What a PqqD family protein asks of an antibody: questions and answers

What does the binder cover on its target? The target is a PqqD family protein from Myxococcia, and the binder is an antibody Fv, a heavy-chain and a light-chain variable domain. The covered surface joins an exposed strand and its neighbouring loops to the faces of nearby helices. It mixes greasy side chains with polar ones, and carries both acidic and basic groups.

Target sequence: MSSLKQNSSVHFRNFDEHLILLDPNNALLHQLNEVGARIWELCDGQHTANEIANTLAQEYDVSVEQAREDLEQFTTQLKAKNLVTVGSSATT

Starting binder, heavy chain then light chain: VH: EVQLVESGGGLMRPGGSLKLSCAASGFTFSRYSMSWVRQTPEKRLEWVAYINQKGVLWYYADTEKGRFTISRDNAKNTLYLQLSSLKIEDTAMYYCVRYDEGKEMLDYWGQGTSVTVSS VL: DIKMTQSPSSMYASLGERVTFTCKASQDIDLIVSWFQQRPGKSPKTLIYRTSNRHDGVPSRFSGSGSGQDYSLTISSLEYEDMGVYFCLQLEQDPLTFGGGTKLELK

Predicted complex (target, then binder):
């Protein structure tokens, strides 16, 4: 069971309604809207992709299927840019 | 038929602002990431900005100043680029380009809109 | 940033000739290279993606190859409509970067 976690080297700050990600190892600043910022917040090492999708479906009043599709697309982009990492879910 | 039609270019003085638009048709706009690419008078191609399919993530080639703002309105099938604090070196033909994430390809280009910055 | 170097800046060829364009990356990249054609007065048109795949509608006389730092585009038999400038692009690493282009002119 894989969990998503913010890469600890990435700094972030709010600017108006956007979240700005700064990674010293990435030449470009990435900007996230409100939904992206919420997903980033949920990438805390304690949630699987399915758990994040369920949370988003509830918070934004969309189907779980739509939330899962959008999340997979977005988190694939975050992983490719090394902004999040994938770990084994903790067996508590 | 995929069509991308840019507009909003023109002649500007340094320090001015301009908003470029790109009208998309012939495909499901919200399923594609988009980019702006410009071509300088010296004919060099420069990637300018990227925005993902839903407008959740975006970023720019120029990380220092934030003079450009990319956005999209999927209800209107329109991509935008706001140019602010224009400099002479921003003079270029600006192209709206569709990005196919699966193929990792800039696959369709618009006709371009011309931006000229001179004193 | 990955720099893409195209040389020469222009070349001449005759109709029916085999023509090869080259593009060198400043570091190894994993085959995520595209090629574009820009005819005089027109916007760029995508020819090749991921080194060797032809985009829809691109004639079979165009082919791409390469690995590591060295990538090429070949026209097997030059036709008149192939005149223009050819650009490479790496999409391996942001920022996306284009080569400087090679202009193809008819002898």
């Amino acid at each position: 069971m894989s969990s998503l976690k913010q890469n600890s080297s990435v700094h972030f700050r709010n600017f108006d309604e956007h979240l700005i990600l700064l990674d010293p190892n990435n030449a470009l600043l990435h900007q996230l809207n409100e939904v992206g910022a919420r997903i980033w917040e949920l990438c805390d090492g304690q949630h699987t992709a399915n758990e994040i999708a369920n949370t988003l479906a509830q918070e934004y009043d969309v189907s779980v299927e739509q939330a899962r599709e959008d999340l997979e697309q977005f988190t694939t982009q975050l992983k490719a840019k090394n902004l999040v990492t994938v770990g084994s879910s903790a067996t508590t | 038929e995929v069509q991308l039609v840019e507009s909003g270019g023109g002649l500007m003085r340094p320090g001015g602002s301009l908003k470029l638009s790109c009208a998309a048709s012939g495909f499901t706009f919200s399923r594609y990431s988009m980019s702006w690419v410009r071509q300088t008078p010296e004919k060099r191609l420069e990637w300018v900005a990227y925005i993902n399919q839903k407008g959740v993530l975006w970023y720019y080639a120029d990380t220092e100043k934030g003079r450009f703002t990319i956005s999209r309105d999927n209800a209107k099938n329109t991509l935008y680029l706001q140019l602010s604090s224009l400099k002479i070196e921003d003079t270029a033909m600006y192209y709206c380009v569709r990005y196919d994430e699966g193929k990792e390809m800039l696959d369709y280009w618009g006709q371009g809109t011309s931006v000229t910055v001179s004193s | 940033d990955i720099k893409m170097t195209q040389s020469p800046s222009s070349m001449y060829a005759s109709l029916g000739e085999r023509v090869t364009f080259t593009c060198k990356a400043s570091q190894d990249i994993d085959l995520i290279v595209s090629w574009f054609q820009q005819r005089p007065g027109k916007s760029p048109k995508t020819l090749i993606y991921r080194t060797s795949n032809r985009h829809d509608g691109v004639p079979s006389r165009f082919s791409g190859s390469g690995s590591g730092q060295d990538y090429s585009l070949t026209i097997s038999s030059l036709e008149y409509e192939d005149m223009g400038v050819y650009f490479c692009l790496q999409l391996e690493q942001d920022p996306l970067t284009f080569g400087g282009g090679t202009k193809l002119e008819l002898k």

How does the starting design sit there? Residues are numbered sequentially along each chain. Most contacts come from the second heavy-chain loop, CDR-H2. Heavy-chain V56, L57 and W58 lie along target residues H30 to N33, with V56 and L57 also touching target F74. Heavy-chain Y50 and N52 hydrogen-bond to target Q77, and heavy-chain Y59 and light-chain D94 reach target K81.

How are the variants compared? Each is made from the best design so far and replaces it only if it is predicted to bind better. Structures and outcomes alike are computed, not measured: a model predicts each complex, and the effect on binding is judged from how that model rates the interface.

Might the heavy-chain K54N variant be expected to bind the target more poorly? Yes, much poorer binding is expected, so the starting design stays. K54, in CDR-H2, only grazes target D70. With N54 the model settles on no reliable placement, so there are no new contacts to read. Losing a positive charge near an acidic residue may matter, but so slight a contact doesn't explain so large a drop.

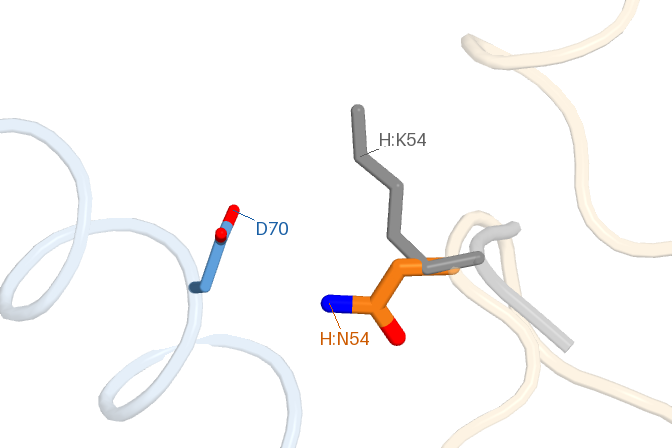
Heavy-chain K54N beside target D70, with the old side chain in gray, the new one in orange and the target's residue in blue. Throughout, dashed lines are the polar contacts of just the one model drawn; the text counts only contacts that most of the models share.

True or false: heavy-chain Y50R+N52R would boost the binder's affinity for the target. False; predicted affinity goes down sharply, and neither mutation is kept. Y50 and N52 each hydrogen-bond to target Q77 from CDR-H2. With two arginines there, the predicted complex has no dependable arrangement. Two added positive charges may sit badly near target K81, though the pair can't show which mutation does more harm.

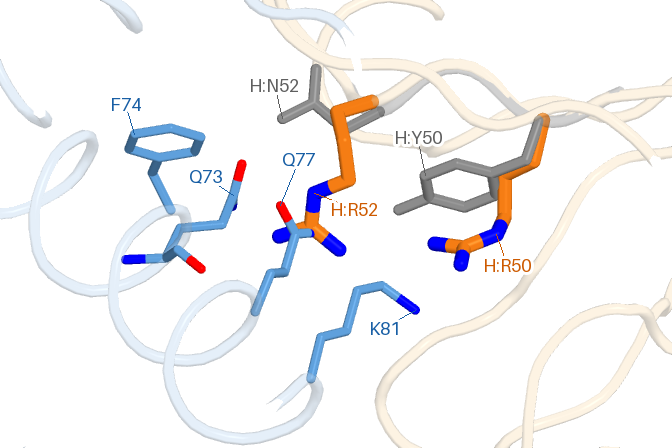
Heavy-chain N52R and Y50R laid onto the earlier design's pose, near target Q73, F74, Q77 and K81.

Would the heavy-chain V56Y variant hurt the binder's grip on the target? No, it is predicted to improve it, and Y56 joins the best design so far. V56 touches target N33 and F74 and shares a backbone-to-backbone hydrogen bond with N33. Y56 keeps all of that, adds contact with target V35 and I39, and hydrogen-bonds to target D70. Nearby, heavy-chain K54 now forms a salt bridge with D70. A large aromatic ring probably covers this greasy patch better than a small valine.

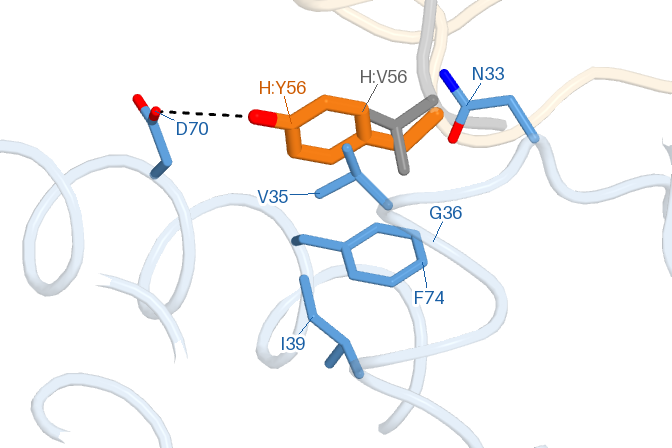
Heavy-chain V56Y among target N33, V35, G36, I39, D70 and F74.

Assuming the variant with heavy-chain N52D+light-chain D94E were built, would it beat the best design so far at binding the target? Most likely, yes, by the model's reckoning, and both mutations are carried forward. In CDR-H2, D52 keeps the hydrogen bond to target Q77 and rests against it too. In the third light-chain loop, CDR-L3, E94 keeps D94's salt bridge with target K81 and its contact with L28, and adds hydrogen bonds to target N26 and H30. Glutamate's longer side chain may help it reach them. Elsewhere, the hydrogen bonds from heavy-chain Y56 to D70 and from heavy-chain E101 to Q77 disappear. The gain belongs to the pair, since neither mutation is tried alone.

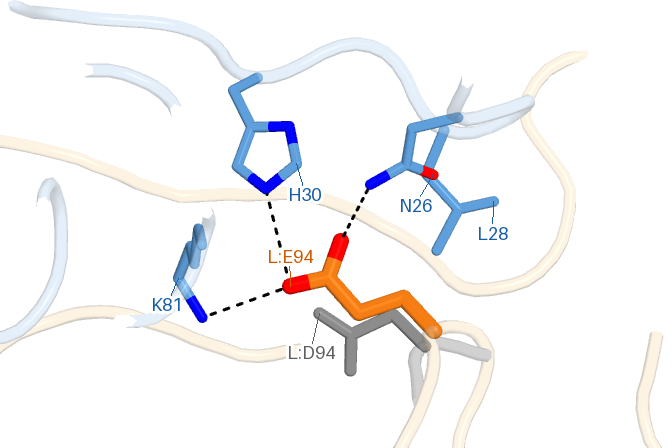
Light-chain D94E near target N26, L28, H30 and K81.

Might the heavy-chain Y56D variant be expected to bind the target more poorly? Yes, much poorer binding is expected, so Y56 stays. Its ring lies against target V35, G36, I39 and F74, and with D56 the model finds no trustworthy way to dock the binder. A small, charged side chain is likely a poor match for a greasy patch, especially with acidic D70 close by.

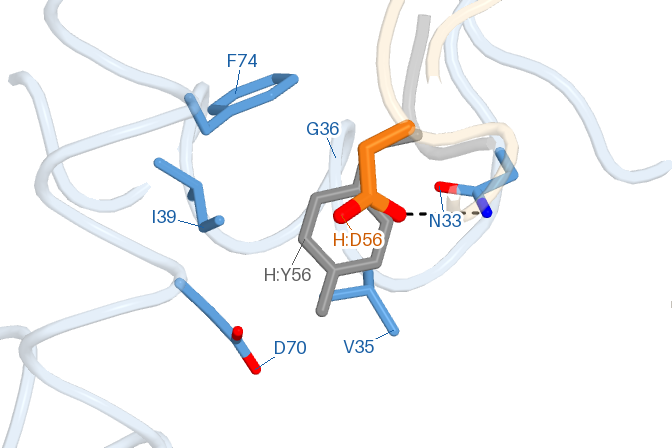
Heavy-chain Y56D among target N33, V35, G36, I39, D70 and F74.

True or false: heavy-chain R31K would boost the binder's affinity for the target. False; predicted affinity stays level, and R31 is retained. R31, in the first heavy-chain loop, CDR-H1, forms a salt bridge with target E69. K31 carries the same positive charge but holds no lasting contact in the model. That salt bridge therefore seems to add little to the predicted binding.

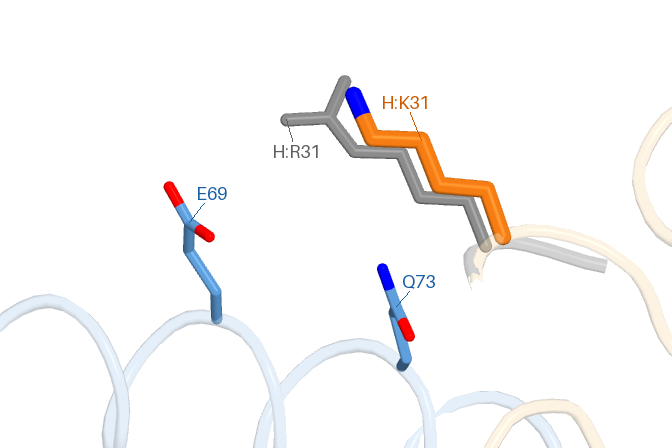
Heavy-chain R31K near target E69 and Q73.

Would the heavy-chain Y56I variant hurt the binder's grip on the target? Yes, it is predicted to weaken binding, so Y56 remains. I56 keeps the backbone hydrogen bond with target N33 and still touches N33 and F74, but loses Y56's contacts with V35, G36 and I39. Isoleucine is greasy enough for this patch, yet probably too small to cover it as tyrosine does.

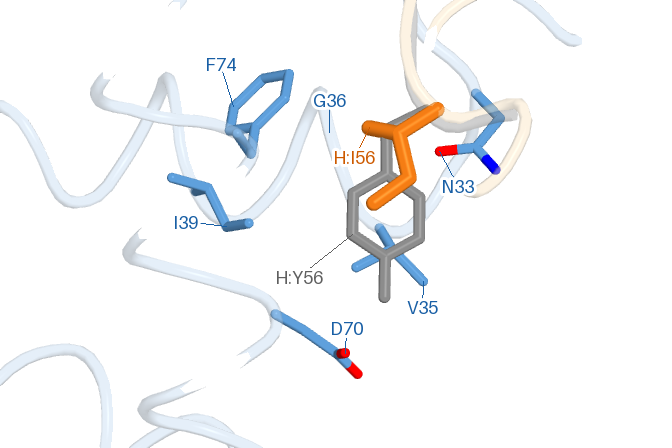
Heavy-chain Y56I among target N33, V35, G36, I39, D70 and F74.

Assuming the heavy-chain Y56L+Y59H variant were built, would it beat the best design so far at binding the target? Probably not; it is predicted to fall far short, and both tyrosines stay. L56 keeps target V35 and F74 but loses G36 and I39. H59 hydrogen-bonds to target H30, but gives up Y59's contact with L28 and its hydrogen bond to K81. Light-chain E94 also loses its hydrogen bonds to N26 and H30. Both new side chains are smaller than tyrosine, which may leave the surface less well covered, but the blame can't be divided between them.

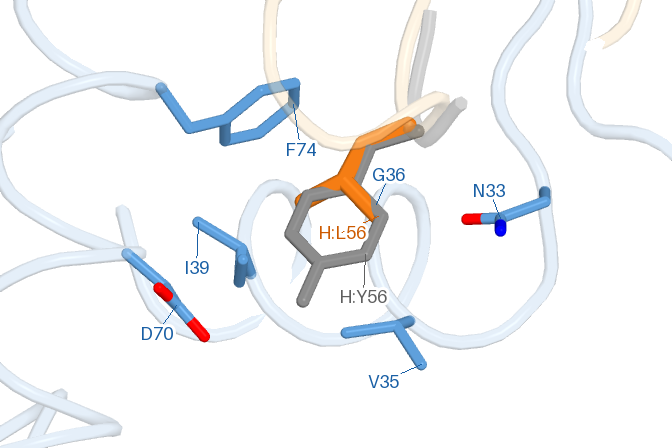
Heavy-chain Y56L among target N33, V35, G36, I39, D70 and F74.

Might the heavy-chain T28K variant be expected to bind the target more poorly? No; predicted binding is similar, and the best design so far is unchanged. Position 28, in CDR-H1, has no stable contact with the target as either threonine or lysine. A charge added away from the interface would be expected to change little.

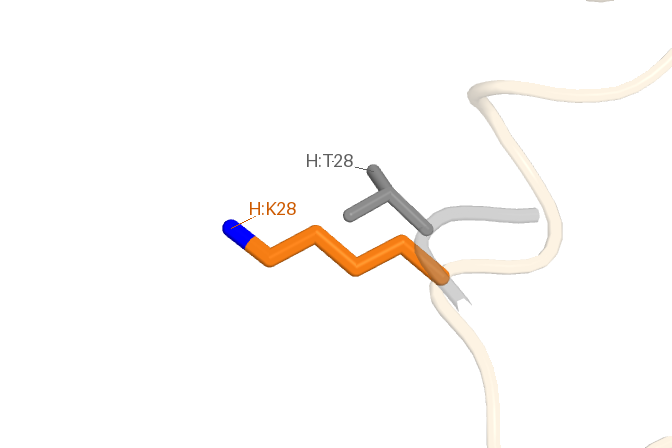
Heavy-chain T28K, with no target residue close enough to be drawn.

True or false: heavy-chain K54N, now alongside Y56, would boost the binder's affinity for the target. False; predicted affinity stays level, and K54 is kept. K54 now lies against target D70 and forms a salt bridge with it, while N54 hydrogen-bonds to D70 instead. A polar contact may be enough here. The same mutation was predicted to be very harmful in the starting design, so its effect depends on the surrounding residues.

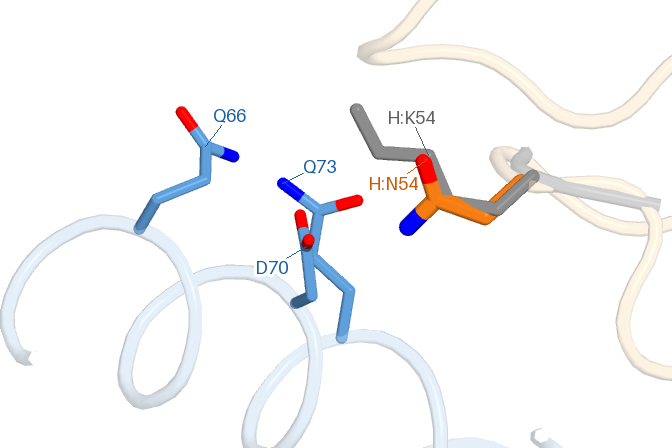
Heavy-chain K54N, in the design carrying Y56, near target Q66, D70 and Q73.

Would the heavy-chain W58F variant hurt the binder's grip on the target? No, it is predicted to improve it, and F58 enters the best design so far. W58 touches target H18, Q31, L32 and N33 and has two hydrogen bonds with Q31, one of them backbone to backbone. F58 keeps the four contacts and the backbone bond, losing only the other. Meanwhile, heavy-chain Y56 gains contact with D70, and heavy-chain L57 with K81. The smaller aromatic ring may let its neighbours settle closer.

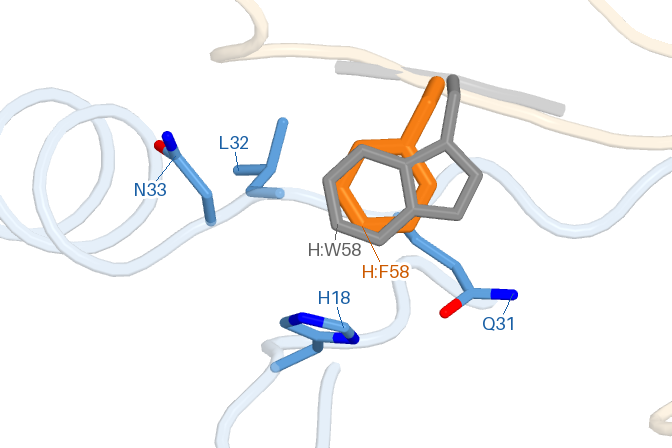
Heavy-chain W58F among target H18, Q31, L32 and N33.

Assuming the heavy-chain S33T variant were built, would it beat the best design so far at binding the target? Probably not; it is predicted to fall far short, and S33 stays. In CDR-H1, both residues only brush target Q77, yet the surroundings shift. Heavy-chain Y50 trades its hydrogen bond to Q77 for ones to H30 and K81, Y59 loses its bond to K81, and W47 loses contact with L28. Threonine's extra bulk may disturb its neighbours, though these mixed changes don't fully explain so large a loss.

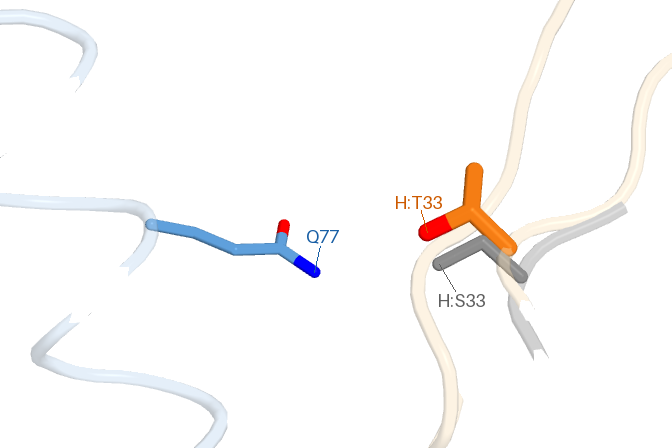
Heavy-chain S33T beside target Q77.

Might the heavy-chain R31K+K103E variant be expected to bind the target more poorly? No; predicted binding is similar, and neither mutation is adopted. K31 again lacks R31's salt bridge with target E69. Position 103, in the third heavy-chain loop, CDR-H3, has no lasting target contact as lysine or glutamate, so reversing its charge probably matters little.

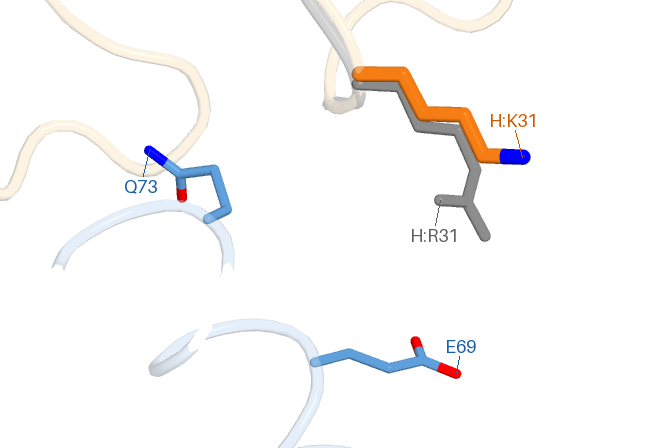
Heavy-chain R31K near target E69 and Q73.

True or false: heavy-chain F58S would boost the binder's affinity for the target. False; predicted affinity goes down sharply, and F58 stays. S58 keeps the backbone hydrogen bond with target Q31 but loses every side-chain contact with H18, Q31, L32 and N33. Light-chain E94 also loses its hydrogen bond to H30. Serine is probably too small and polar to replace the ring.

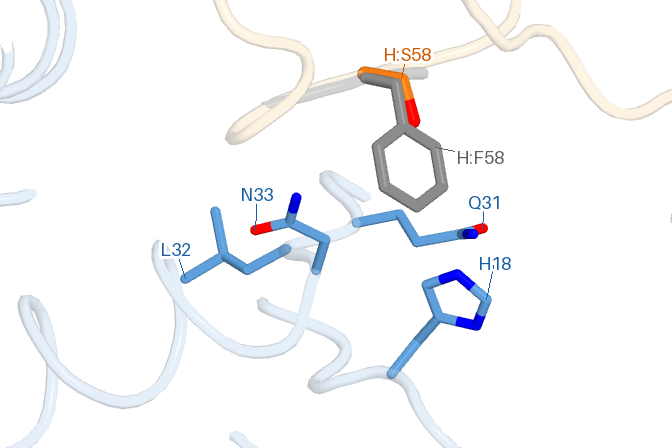
Heavy-chain F58S among target H18, Q31, L32 and N33.

Would the heavy-chain Y99E variant hurt the binder's grip on the target? No, predicted binding holds steady, and Y99 is left in place. This CDR-H3 position has no stable target contact before or after. Heavy-chain Q53 loses a hydrogen bond to target Q77, apparently at little cost.

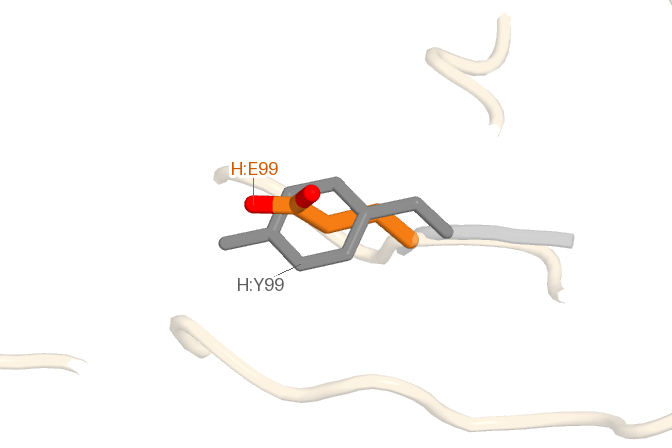
Heavy-chain Y99E, with no target residue close enough to be drawn.

Assuming the heavy-chain L57V variant were built, would it beat the best design so far at binding the target? Probably not; it is predicted to fall far short, and L57 stays. L57 touches target H30, L32, F74 and K81, whereas with V57 the model can't place the binder reliably. Valine is also greasy but smaller, so it may fill the space less well, though that alone hardly explains so large a drop.

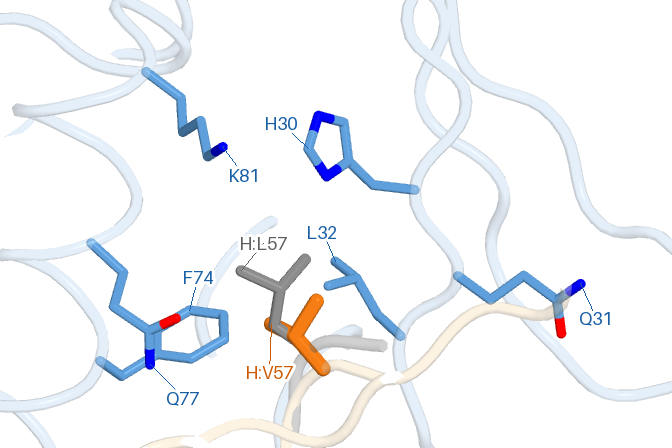
Heavy-chain L57V near target H30, Q31, L32, F74, Q77 and K81.

Might the heavy-chain K54N+Y56L variant be expected to bind the target more poorly? Yes, much poorer binding is expected, and both original residues stay. K54's salt bridge with target D70 and Y56's broad contacts give way to a complex the model can't pin down. Because K54N alone is predicted to be neutral alongside Y56, the loss of the tyrosine is the likelier culprit, but Y56L is never tested alone.

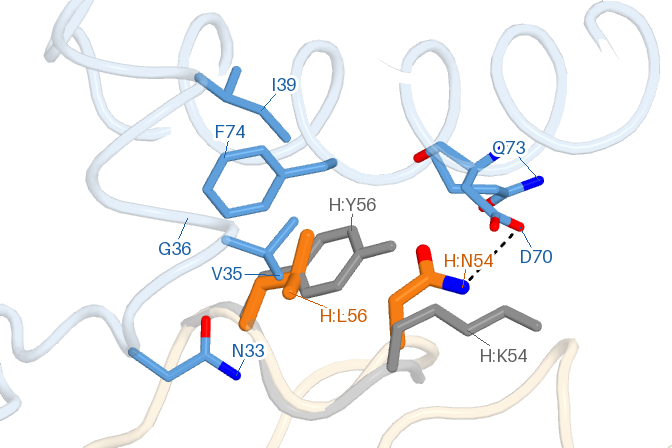
Heavy-chain Y56L and K54N among target N33, V35, G36, I39, D70, Q73 and F74.

Which design is the overall best? It is the one carrying heavy-chain N52D, V56Y and W58F with light-chain D94E, and it is predicted to bind far better than the starting design.

Final binder, heavy chain then light chain: VH: EVQLVESGGGLMRPGGSLKLSCAASGFTFSRYSMSWVRQTPEKRLEWVAYIDQKGYLFYYADTEKGRFTISRDNAKNTLYLQLSSLKIEDTAMYYCVRYDEGKEMLDYWGQGTSVTVSS VL: DIKMTQSPSSMYASLGERVTFTCKASQDIDLIVSWFQQRPGKSPKTLIYRTSNRHDGVPSRFSGSGSGQDYSLTISSLEYEDMGVYFCLQLEQEPLTFGGGTKLELK

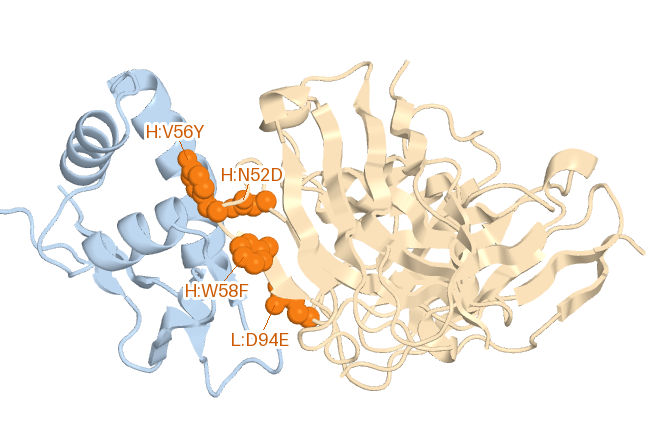
The whole final complex, with the target in pale blue, the binder in pale orange and the side chains that differ from the start as orange spheres.

So what does this target want from a binder? The predictions favor a CDR-H2 that lays well-fitted, mostly greasy side chains along target residues H30 to N33 and onto the neighbouring helices. Heavy-chain position 56 favors a large aromatic: tyrosine outdoes valine and isoleucine, and aspartate fares very badly. Position 58 also favors an aromatic, with phenylalanine ahead of tryptophan and serine far behind. Position 57 favors leucine over even the similar valine.

Where does charge help? An acidic residue at light-chain position 94 suits target K81, and glutamate there with aspartate at heavy-chain position 52 is favored as a pair. Arginines at heavy-chain positions 50 and 52 together are best avoided. Near target D70, lysine or asparagine at heavy-chain position 54 serves about equally once Y56 is present, but not in the starting design.

What else calls for care? Heavy-chain S33 is best left alone, despite its slight contact. Heavy-chain positions 28 and 99 tolerate the changes tried, as does position 31, even when its salt bridge is lost; position 103 also seems tolerant, though it is changed only together with 31. The predictions favor spending effort on the side chains that cover the target, and whether any of these designs really binds remains to be measured.